The target is a gamma-glutamylcyclotransferase AIG2-like domain-containing protein from Cytophagales.

Target sequence, possibly one domain of the full protein: MEYLFVYGTLLSTFPENPFRLFLEKNTQFVGEAFTYGKLFLVDYYPGLIPNNHHENHKVFGEIVNFNGSLDILAYLDEYEDFNSNDISNSLYIRELKECFLLENNKSFNCHTYIYNKNVDNLKFLTNGRFILR

Starting binder, a nanobody, with both chains numbered sequentially: QVQLVESGGGLVQPGGSLRLSCAASGFTFSLYPMSWVRQAPGEGFEWVSSIGSDGLRFDGDSAKGRFTTSRDDAKNTLYLQMSNLQPEDTGVYYCATPQGPLTRGGEPSWGQGTQVTVSS

Predicted structure:
């Protein structure tokens, strides 16, 4: 059983995104969740950056699960522009992060897409939530 | 700029077949996954199938056993071969890519769609 944390354009709040529709049919919803990190607005999509030590910022999103098929991850890696053979040029990097359900604080190690570009000039979303108008 | 142009729709009788095409330009087609979705009038979008850059397919319930998605990276073209079409398959079929229009928004790019009508 593999877990995925989504916090951007794959959230259930984007029901007309064809790639969200793919996710709905190929995974099962586990719950609303958070992970520790900072969220930035990158053009019209978000980027999660790890906290510095002593920081306790949270990023909010959703956990889904799927049977441990690498095929789903390979497909999503392409959606997120993650190339494991060219990490330095990847837009996002997929890593396992501990994520926590809002309803009961249970934790899961979730595949999470970490933004891999500079954020110095981007808007910090201090509430840790991505909303696309 | 990203452009997707669907074609190959039409009117067919139940049990018939159609082959849809999606001509892609303005991005490196071979690097990205592609999806087919459809929409009946007054309905939400339904995911039909997806195909990764490596050719691996994911089929929705409506596609399993009847539709085959393929891609030709040399021609920047996505295909949907449909067989045994039924009236519930009627709708506008769209292809989509995660690459957006001029603004790299969180929204995928869509084509204009091609109409498939299954009626006796």
């Amino acid at each position: 059983m593999e877990y995925l944390f989504v916090y951007g354009t794959l959230l259930s709040t984007f029901p007309e995104n064809p790639f969200r529709l793919f996710l709905e049919k190929n995974t099962q919803f586990v719950g609303e969740a958070f992970t520790y990190g900072k969220l930035f607005l990158v053009d019209y999509y978000p980027g999660l950056i790890p906290n510095n030590h002593h920081e306790n910022h949270k990023v909010f999103g959703e956990i889904v699960n799927f049977n441990g098929s690498l095929d789903i991850l390979a497909y999503l890696d392409e959606y997120e522009d993650f190339n494991s053979n060219d990490i330095s040029n990847s837009l996002y990097i997929r890593e396992l992060k501990e994520c926590f359900l809002l309803e009961n604080n249970k934790s899961f190690n979730c595949h999470t897409y970490i933004y891999n570009k500079n954020v110095d000039n981007l808007k910090f979303l201090t509430n840790g939530r991505f909303i696309l108008r | 700029q990203v452009q997707l142009v669907e074609s190959g729709g039409g009117l067919v009788q139940p049990g018939g077949s159609l082959r849809l095409s999606c001509a892609a330009s303005g991005f490196t087609f071979s690097l990205y996954p592609m999806s087919w979705v459809r929409q009946a009038p007054g309905e939400g979008f339904e995911w039909v199938s997806s195909i990764g850059s490596d050719g691996l397919r994911f089929d929705g319930d409506s596609a399993k056993g009847r539709f085959t998605t393929s891609r030709d990276d040399a021609k920047n073209t996505l295909y949907l071969q449909m067989s045994n079409l039924q009236p519930e398959d009627t709708g506008v079929y769209y292809c989509a890519t995660p690459q957006g229009p001029l603004t790299r928004g969180g929204e995928p790019s869509w084509g204009q769609g091609t109409q498939v009508t299954v009626s006796s």

The structures and the binding outcomes described here are all computed from models, and none has been measured.

The first candidate carries the swap Ala96Leu. Ala96 sits in CDR3, the third binding loop of the nanobody, and in the starting design its small side chain rests against the target's Pro18. Predicted binding is much weaker with leucine, and the starting design remains the reference. The model no longer settles on a reliable placement for the binder, so there are no new contacts to read. A likely reason is size: leucine is much bulkier than alanine, and the space beside Pro18 may not accommodate it.

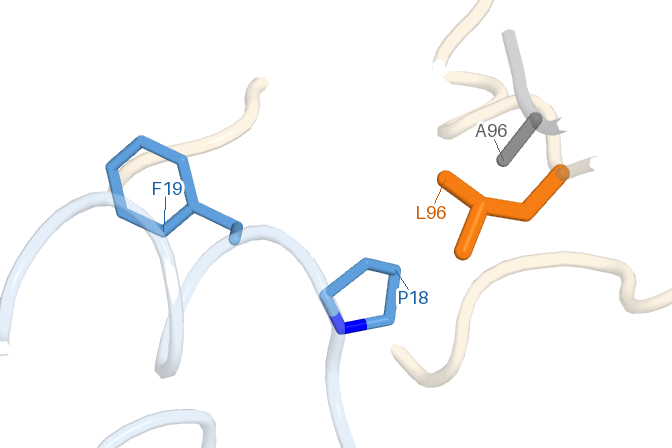
Close-up of Ala96Leu, with the old side chain in gray, the new one in orange, and the target's Pro18 and Phe19 in blue. In every panel, a dashed line is a polar contact in that particular model; the text counts only contacts that most of the models share.

The next candidate, again built on the starting design, is Pro33Met. Pro33 lies in CDR1 and makes nonpolar contact with the target's Phe19, Tyr75 and Glu78. Predicted binding is stronger, and Met33 is carried forward. The methionine keeps all three contacts and adds Tyr79. Elsewhere, the binder's Asp61 forms a salt bridge with the target's Lys25, while Ser35 loses its hydrogen bond to Tyr75. The gain probably owes something to the longer nonpolar side chain, which can cover more of this largely aromatic surface.

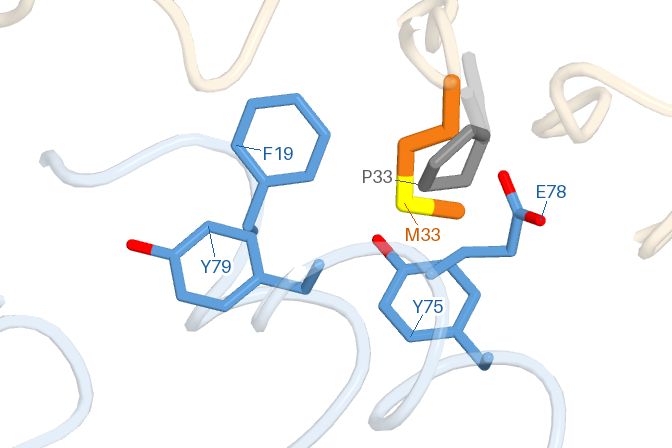
Close-up of Pro33Met with the target's Phe19, Tyr75, Glu78 and Tyr79.

Met33Ile changes the same CDR1 position in the best design so far, where methionine touches Phe19, Tyr75, Glu78 and Tyr79. Predicted binding is essentially unchanged, and methionine stays. Isoleucine keeps Tyr75 and Glu78 but gives up the two other contacts, while the binder's Pro108 picks up Phe19. Both side chains are nonpolar, which may be why the model scarcely distinguishes them.

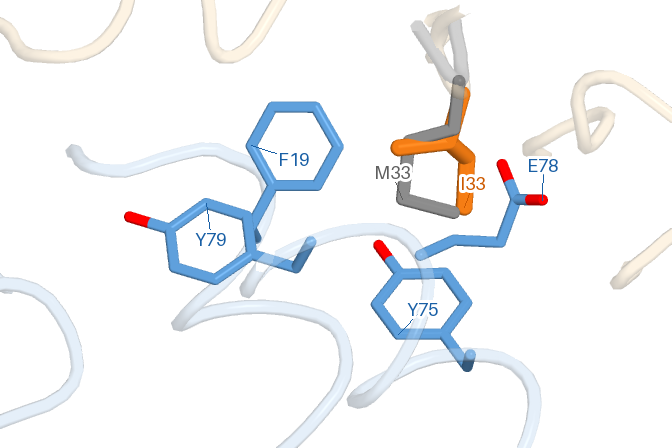
Close-up of Met33Ile with the target's Phe19, Tyr75, Glu78 and Tyr79.

Phe58Asp moves to CDR2. In the best design so far, the aromatic ring of Phe58 lies against the target's Asp71, Ala74 and Tyr75. With aspartate, predicted binding is much weaker, and Phe58 is kept. The binder has no dependable modelled position on the target. The swap removes a large nonpolar ring and puts a negative charge where the old residue met the target's own negatively charged Asp71, so repulsion and lost nonpolar cover are both plausible causes.

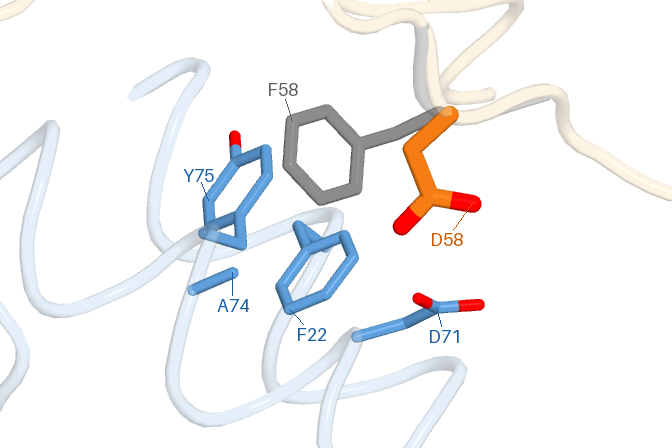
Close-up of Phe58Asp, with the variant laid onto the earlier design's pose, and the target's Phe22, Asp71, Ala74 and Tyr75.

With Met33Gln, the candidate returns to CDR1 and to the methionine that touches Phe19, Tyr75, Glu78 and Tyr79. Predicted binding is much weaker, so Met33 stays in place. Again the modelled placement is unreliable and yields no contacts to compare. Glutamine is similar in length to methionine but polar, which suggests that this position favors a nonpolar side chain over one that merely fills the space.

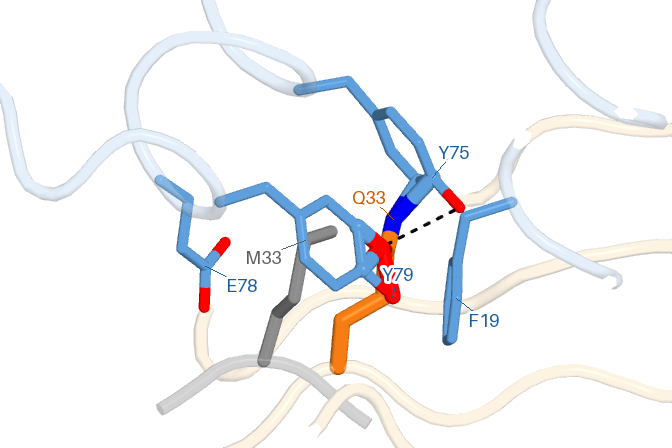
Close-up of Met33Gln with the target's Phe19, Tyr75, Glu78 and Tyr79.

Pro108Ile alters the far end of CDR3. Pro108 leans on the target's Asn17 and Pro18 in the starting design, but has no consistent target contact in the best design so far. Predicted binding is much weaker, and the proline is retained. The model finds no trustworthy arrangement for the isoleucine version. The contacts do not explain so large a drop, since the old residue has little to lose.

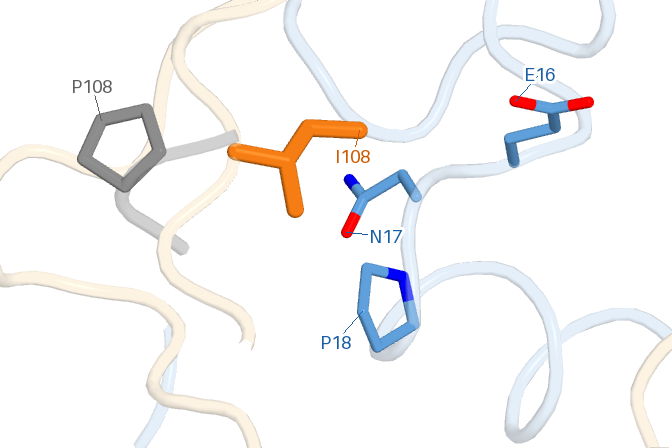
Close-up of Pro108Ile, with the variant laid onto the earlier design's pose, and the target's Glu16, Asn17 and Pro18.

In Ser35Gly, a CDR1 serine that sits against the target's Phe19 is replaced by the smallest residue. Predicted binding is weaker, though not drastically, and Ser35 stays. Glycine leaves only a marginal contact with Phe19. Losing the side chain probably thins the cover over that ring.

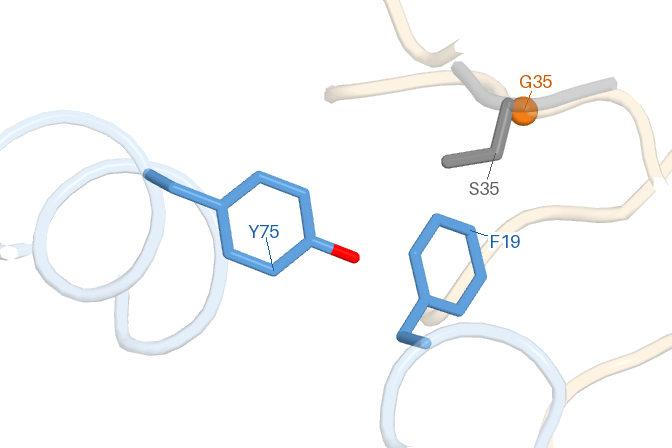
Close-up of Ser35Gly with the target's Phe19 and Tyr75.

The next candidate combines three swaps, Leu56Arg/Gln99Lys/Glu107Lys. Leu56, in CDR2, only grazes the target's Ala74; Gln99, in CDR3, has a similarly faint contact with Tyr44; and Glu107, also in CDR3, has no consistent partner. Predicted binding is stronger, and all three swaps are carried forward together. Arg56 now touches Asp71 and forms a salt bridge with it. Lys99 still has only slight contact with Tyr44, and Lys107 comes just within reach of Glu16. The binder's Leu102 also gains contact with Leu132, while the salt bridge between Asp61 and Lys25 disappears. Positive charge facing acidic target residues is a plausible source of the gain, with Arg56 the clearest case, but the three swaps are not separated here.

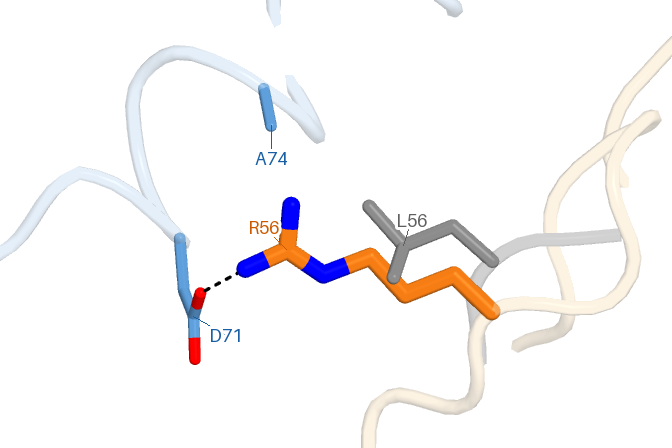
Close-up of Leu56Arg with the target's Asp71 and Ala74.

Pro98Leu changes a CDR3 proline that lies against the target's Phe19 and Tyr79. Predicted binding is much weaker, and Pro98 is kept. Leucine touches the same two residues, so the local contacts do not account for the result. Away from the swap, Arg56 loses its salt bridge with Asp71, and Val37 and Phe45 exchange their contacts with Pro18 and Glu16 for Leu21. The damage may therefore lie in how the whole binder sits.

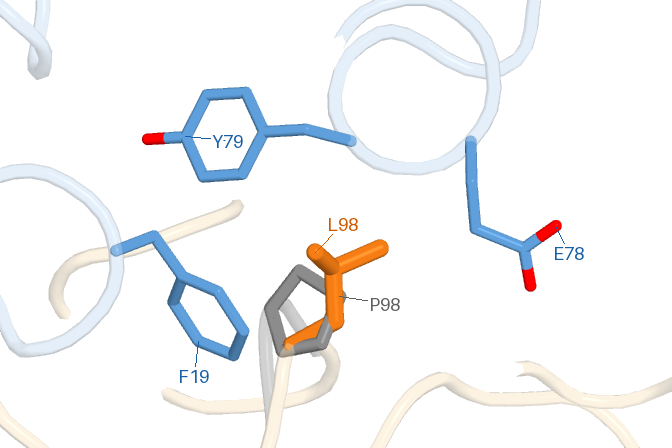
Close-up of Pro98Leu with the target's Phe19, Glu78 and Tyr79.

Another triple follows, Arg56Leu/Leu102Ala/Thr103Asn. In the best design so far, Arg56 pairs with Asp71, Leu102 rests on the target's Thr9 and Leu132, and Thr103 brushes Leu132. Predicted binding is weaker, and none of the three swaps is adopted. Leu56 falls back to a faint touch on Ala74. Ala102 skims Asp43, Tyr44 and Tyr45, and Asn103 has only a slight contact with Asp43. The lost charge pairing and the reduced nonpolar contact could each contribute, and this candidate cannot tell them apart.

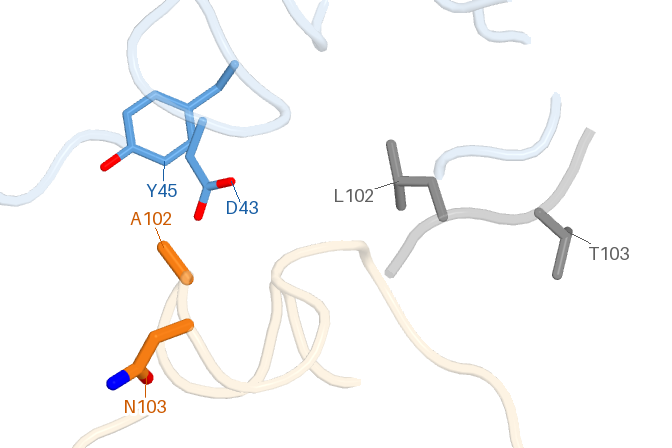
Close-up of Leu102Ala and Thr103Asn, with the old binder laid onto the new pose, and the target's Asp43 and Tyr45.

Tyr32Arg/Gly100Asp/Leu102Ile spans CDR1 and CDR3. Tyr32 has a slight contact with Glu78, the backbone of Gly100 hydrogen-bonds to Tyr44, and Leu102 touches Thr9 and Leu132. Predicted binding is much weaker, and the earlier residues all stay. The binder shifts on the target, and none of the three new residues keeps a consistent contact. New salt bridges appear elsewhere, from Asp61 to Lys25 and from Lys99 to Glu80, but they evidently do not compensate in the prediction. The loss of the CDR3 contacts is a likely factor, though no single swap can be blamed.

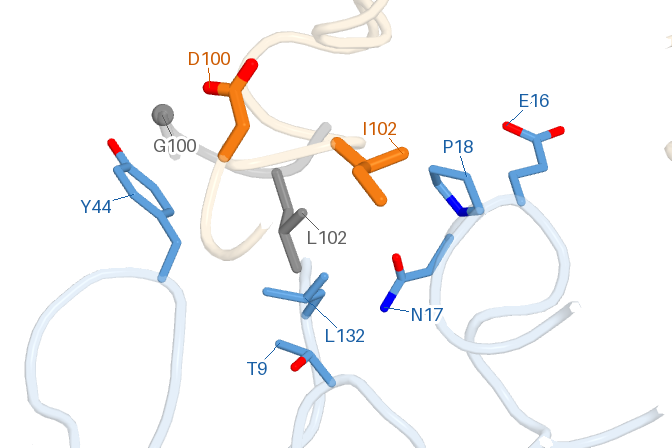
Close-up of Leu102Ile and Gly100Asp with the target's Thr9, Glu16, Asn17, Pro18, Tyr44 and Leu132.

Gly52Tyr places a large aromatic residue in CDR2, where glycine barely reaches the target's Glu78. Predicted binding is weaker, and Gly52 remains. This happens despite a richer set of contacts: Tyr52 lies against Ala74, Tyr75 and Glu78, and its side chain hydrogen-bonds to the backbone of Asp71. The contacts do not explain the result. The bulk of tyrosine may carry a cost that they do not show.

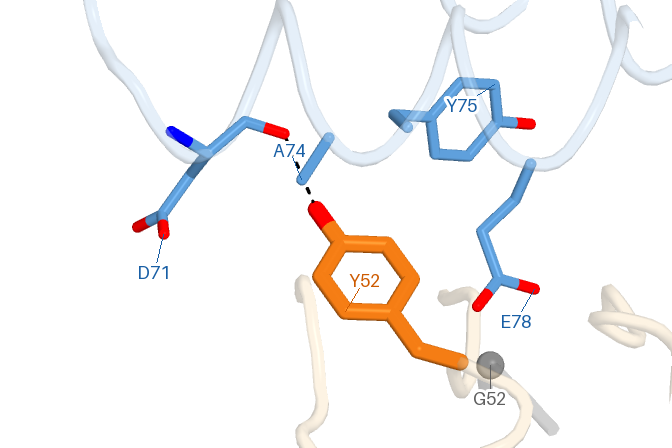
Close-up of Gly52Tyr with the target's Asp71, Ala74, Tyr75 and Glu78.

Ala96Gly revisits the CDR3 alanine that rests on Pro18, this time making it smaller. Predicted binding is much weaker, and alanine is kept. Gly96 has no consistent target contact, and the binder as a whole moves: Met33 loses Phe19, and Ser50 loses its hydrogen bond to Tyr75. Removing even this small nonpolar side chain may loosen the fit around Pro18.

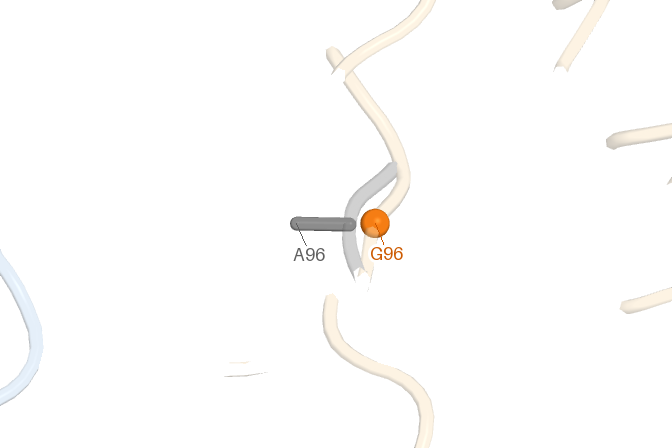
Close-up of Ala96Gly, with the old binder laid onto the new pose and no target residue close enough to be drawn.

Gly52His tests the CDR2 glycine near Glu78 with a polar ring. Predicted binding is much weaker, and glycine stays. His52 nevertheless touches Ala74 and Glu78 and hydrogen-bonds to Glu78, while the backbone of Met33 gains a hydrogen bond to the same glutamate. As with tyrosine, the added contacts point the other way from the outcome and leave it unexplained.

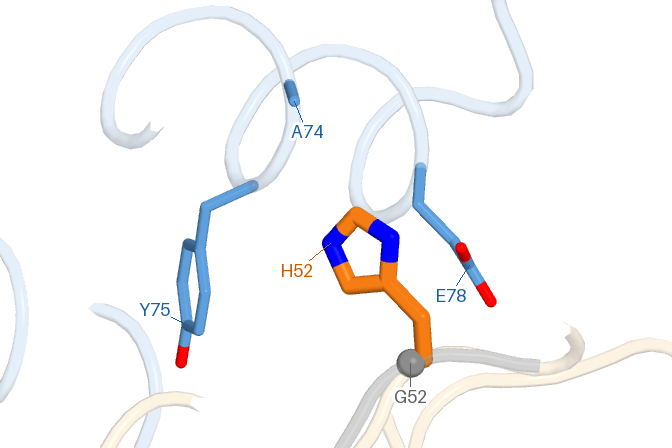
Close-up of Gly52His with the target's Ala74, Tyr75 and Glu78.

Lys107His swaps a CDR3 lysine that comes only marginally close to the target's Glu16. Predicted binding is practically the same, and lysine is retained. His107 has no consistent target contact, though the salt bridge between Asp61 and Lys25 returns. The likeliest reading is that so slight a contact with Glu16 contributes little.

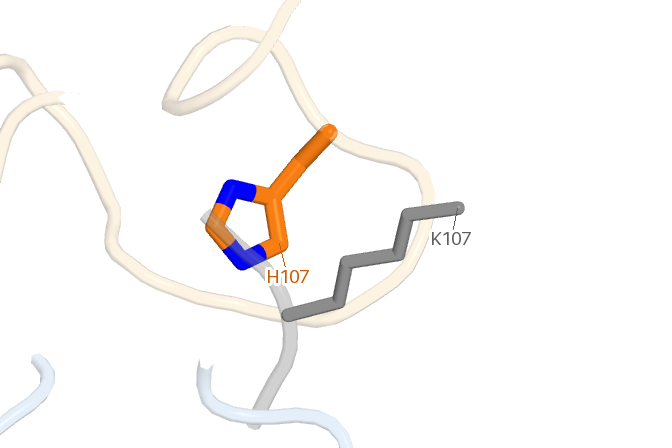
Close-up of Lys107His, with the old binder laid onto the new pose and no target residue close enough to be drawn.

Gly52Leu puts a nonpolar, non-aromatic side chain at the CDR2 position where glycine barely meets Glu78. Predicted binding is stronger, and Leu52 joins the best design. It lies against Ala74, Tyr75 and Glu78, and the backbone of Met33 hydrogen-bonds to Glu78, while Leu102 gives up Leu132. Tyrosine reaches the same three residues yet fares worse, so contact alone is not the answer. A mid-sized, wholly nonpolar side chain may simply suit the surface around Ala74 and Tyr75 better.

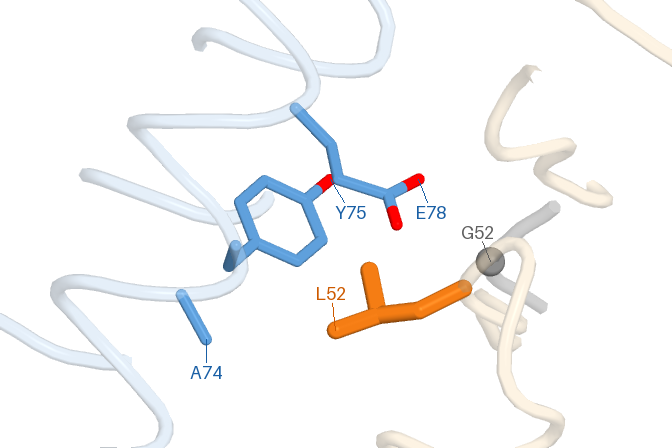
Close-up of Gly52Leu with the target's Ala74, Tyr75 and Glu78.

Ser50Asp changes a CDR2 serine that touches the target's Tyr75 and hydrogen-bonds to it. Predicted binding is much weaker, and Ser50 is kept. Asp50 preserves both interactions, and Asp61 gains its salt bridge with Lys25, but Phe45 loses Glu16. These contacts do not explain the size of the drop. The new negative charge may be poorly tolerated there.

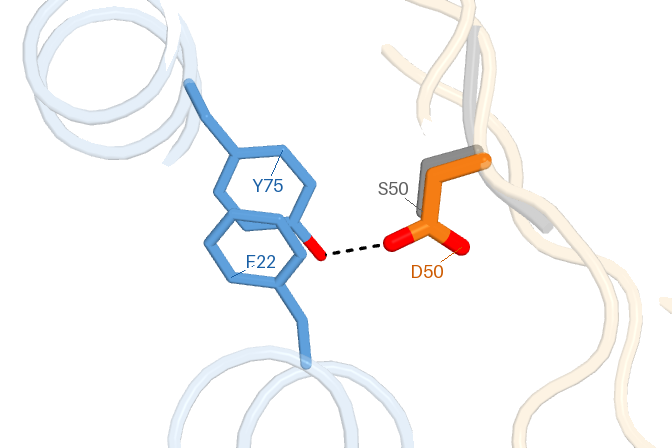
Close-up of Ser50Asp with the target's Phe22 and Tyr75.

The best design overall is therefore the one completed by Gly52Leu, which also carries Pro33Met, Leu56Arg, Gln99Lys and Glu107Lys. Its predicted binding is much stronger than that of the starting design, and its modelled interface is confident.

Best design: QVQLVESGGGLVQPGGSLRLSCAASGFTFSLYMMSWVRQAPGEGFEWVSSILSDGRRFDGDSAKGRFTTSRDDAKNTLYLQMSNLQPEDTGVYYCATPKGPLTRGGKPSWGQGTQVTVSS

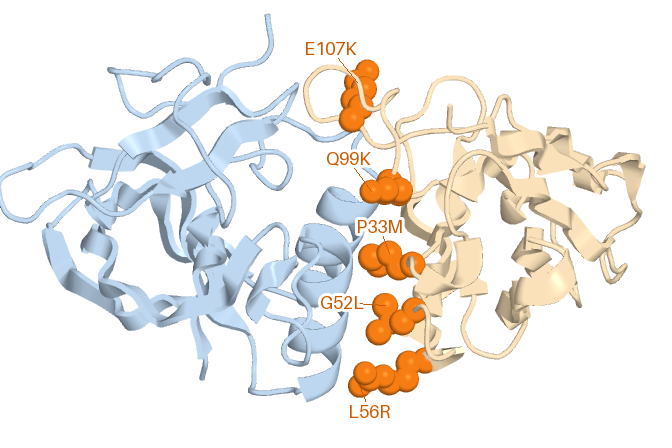
The whole final complex, with the target in pale blue, the binder in pale orange, and the side chains that differ from the start shown as orange spheres.

For this target, the predictions favor a binder that lays nonpolar side chains over the helical surface formed by Phe19, Phe22, Ala74, Tyr75 and Tyr79, and meets the acidic residues at its edge with suitable partners. Position 33 wants a nonpolar side chain: methionine and isoleucine are predicted to be about equal, whereas glutamine fails. Position 52 favors leucine over glycine, tyrosine or histidine, a warning that extra contacts or hydrogen bonds do not guarantee a better prediction. Phe58 is best left aromatic, as aspartate is the only alternative examined and does badly beside Asp71.

Position 56 appears to suit arginine, which can pair with Asp71. The support is indirect, because arginine arrives and leaves only in the company of other swaps. Lysine at 107 is optional on present evidence, since histidine does as well, and the value of Lys99 is unresolved. Ser50 and Ser35 are best kept, the first beside Tyr75 and the second against Phe19.

In CDR3, Ala96 seems closely matched to Pro18, with both a larger and a smaller residue predicted to be much worse. Pro98 and Pro108 should also stay, although the contacts do not show why. Leu102 and its neighbors call for caution, because both sets of swaps there weaken predicted binding without revealing which change matters. Above all, the predictions advise against adding negative charge at positions 50 and 58, and against judging a swap by its new contacts alone.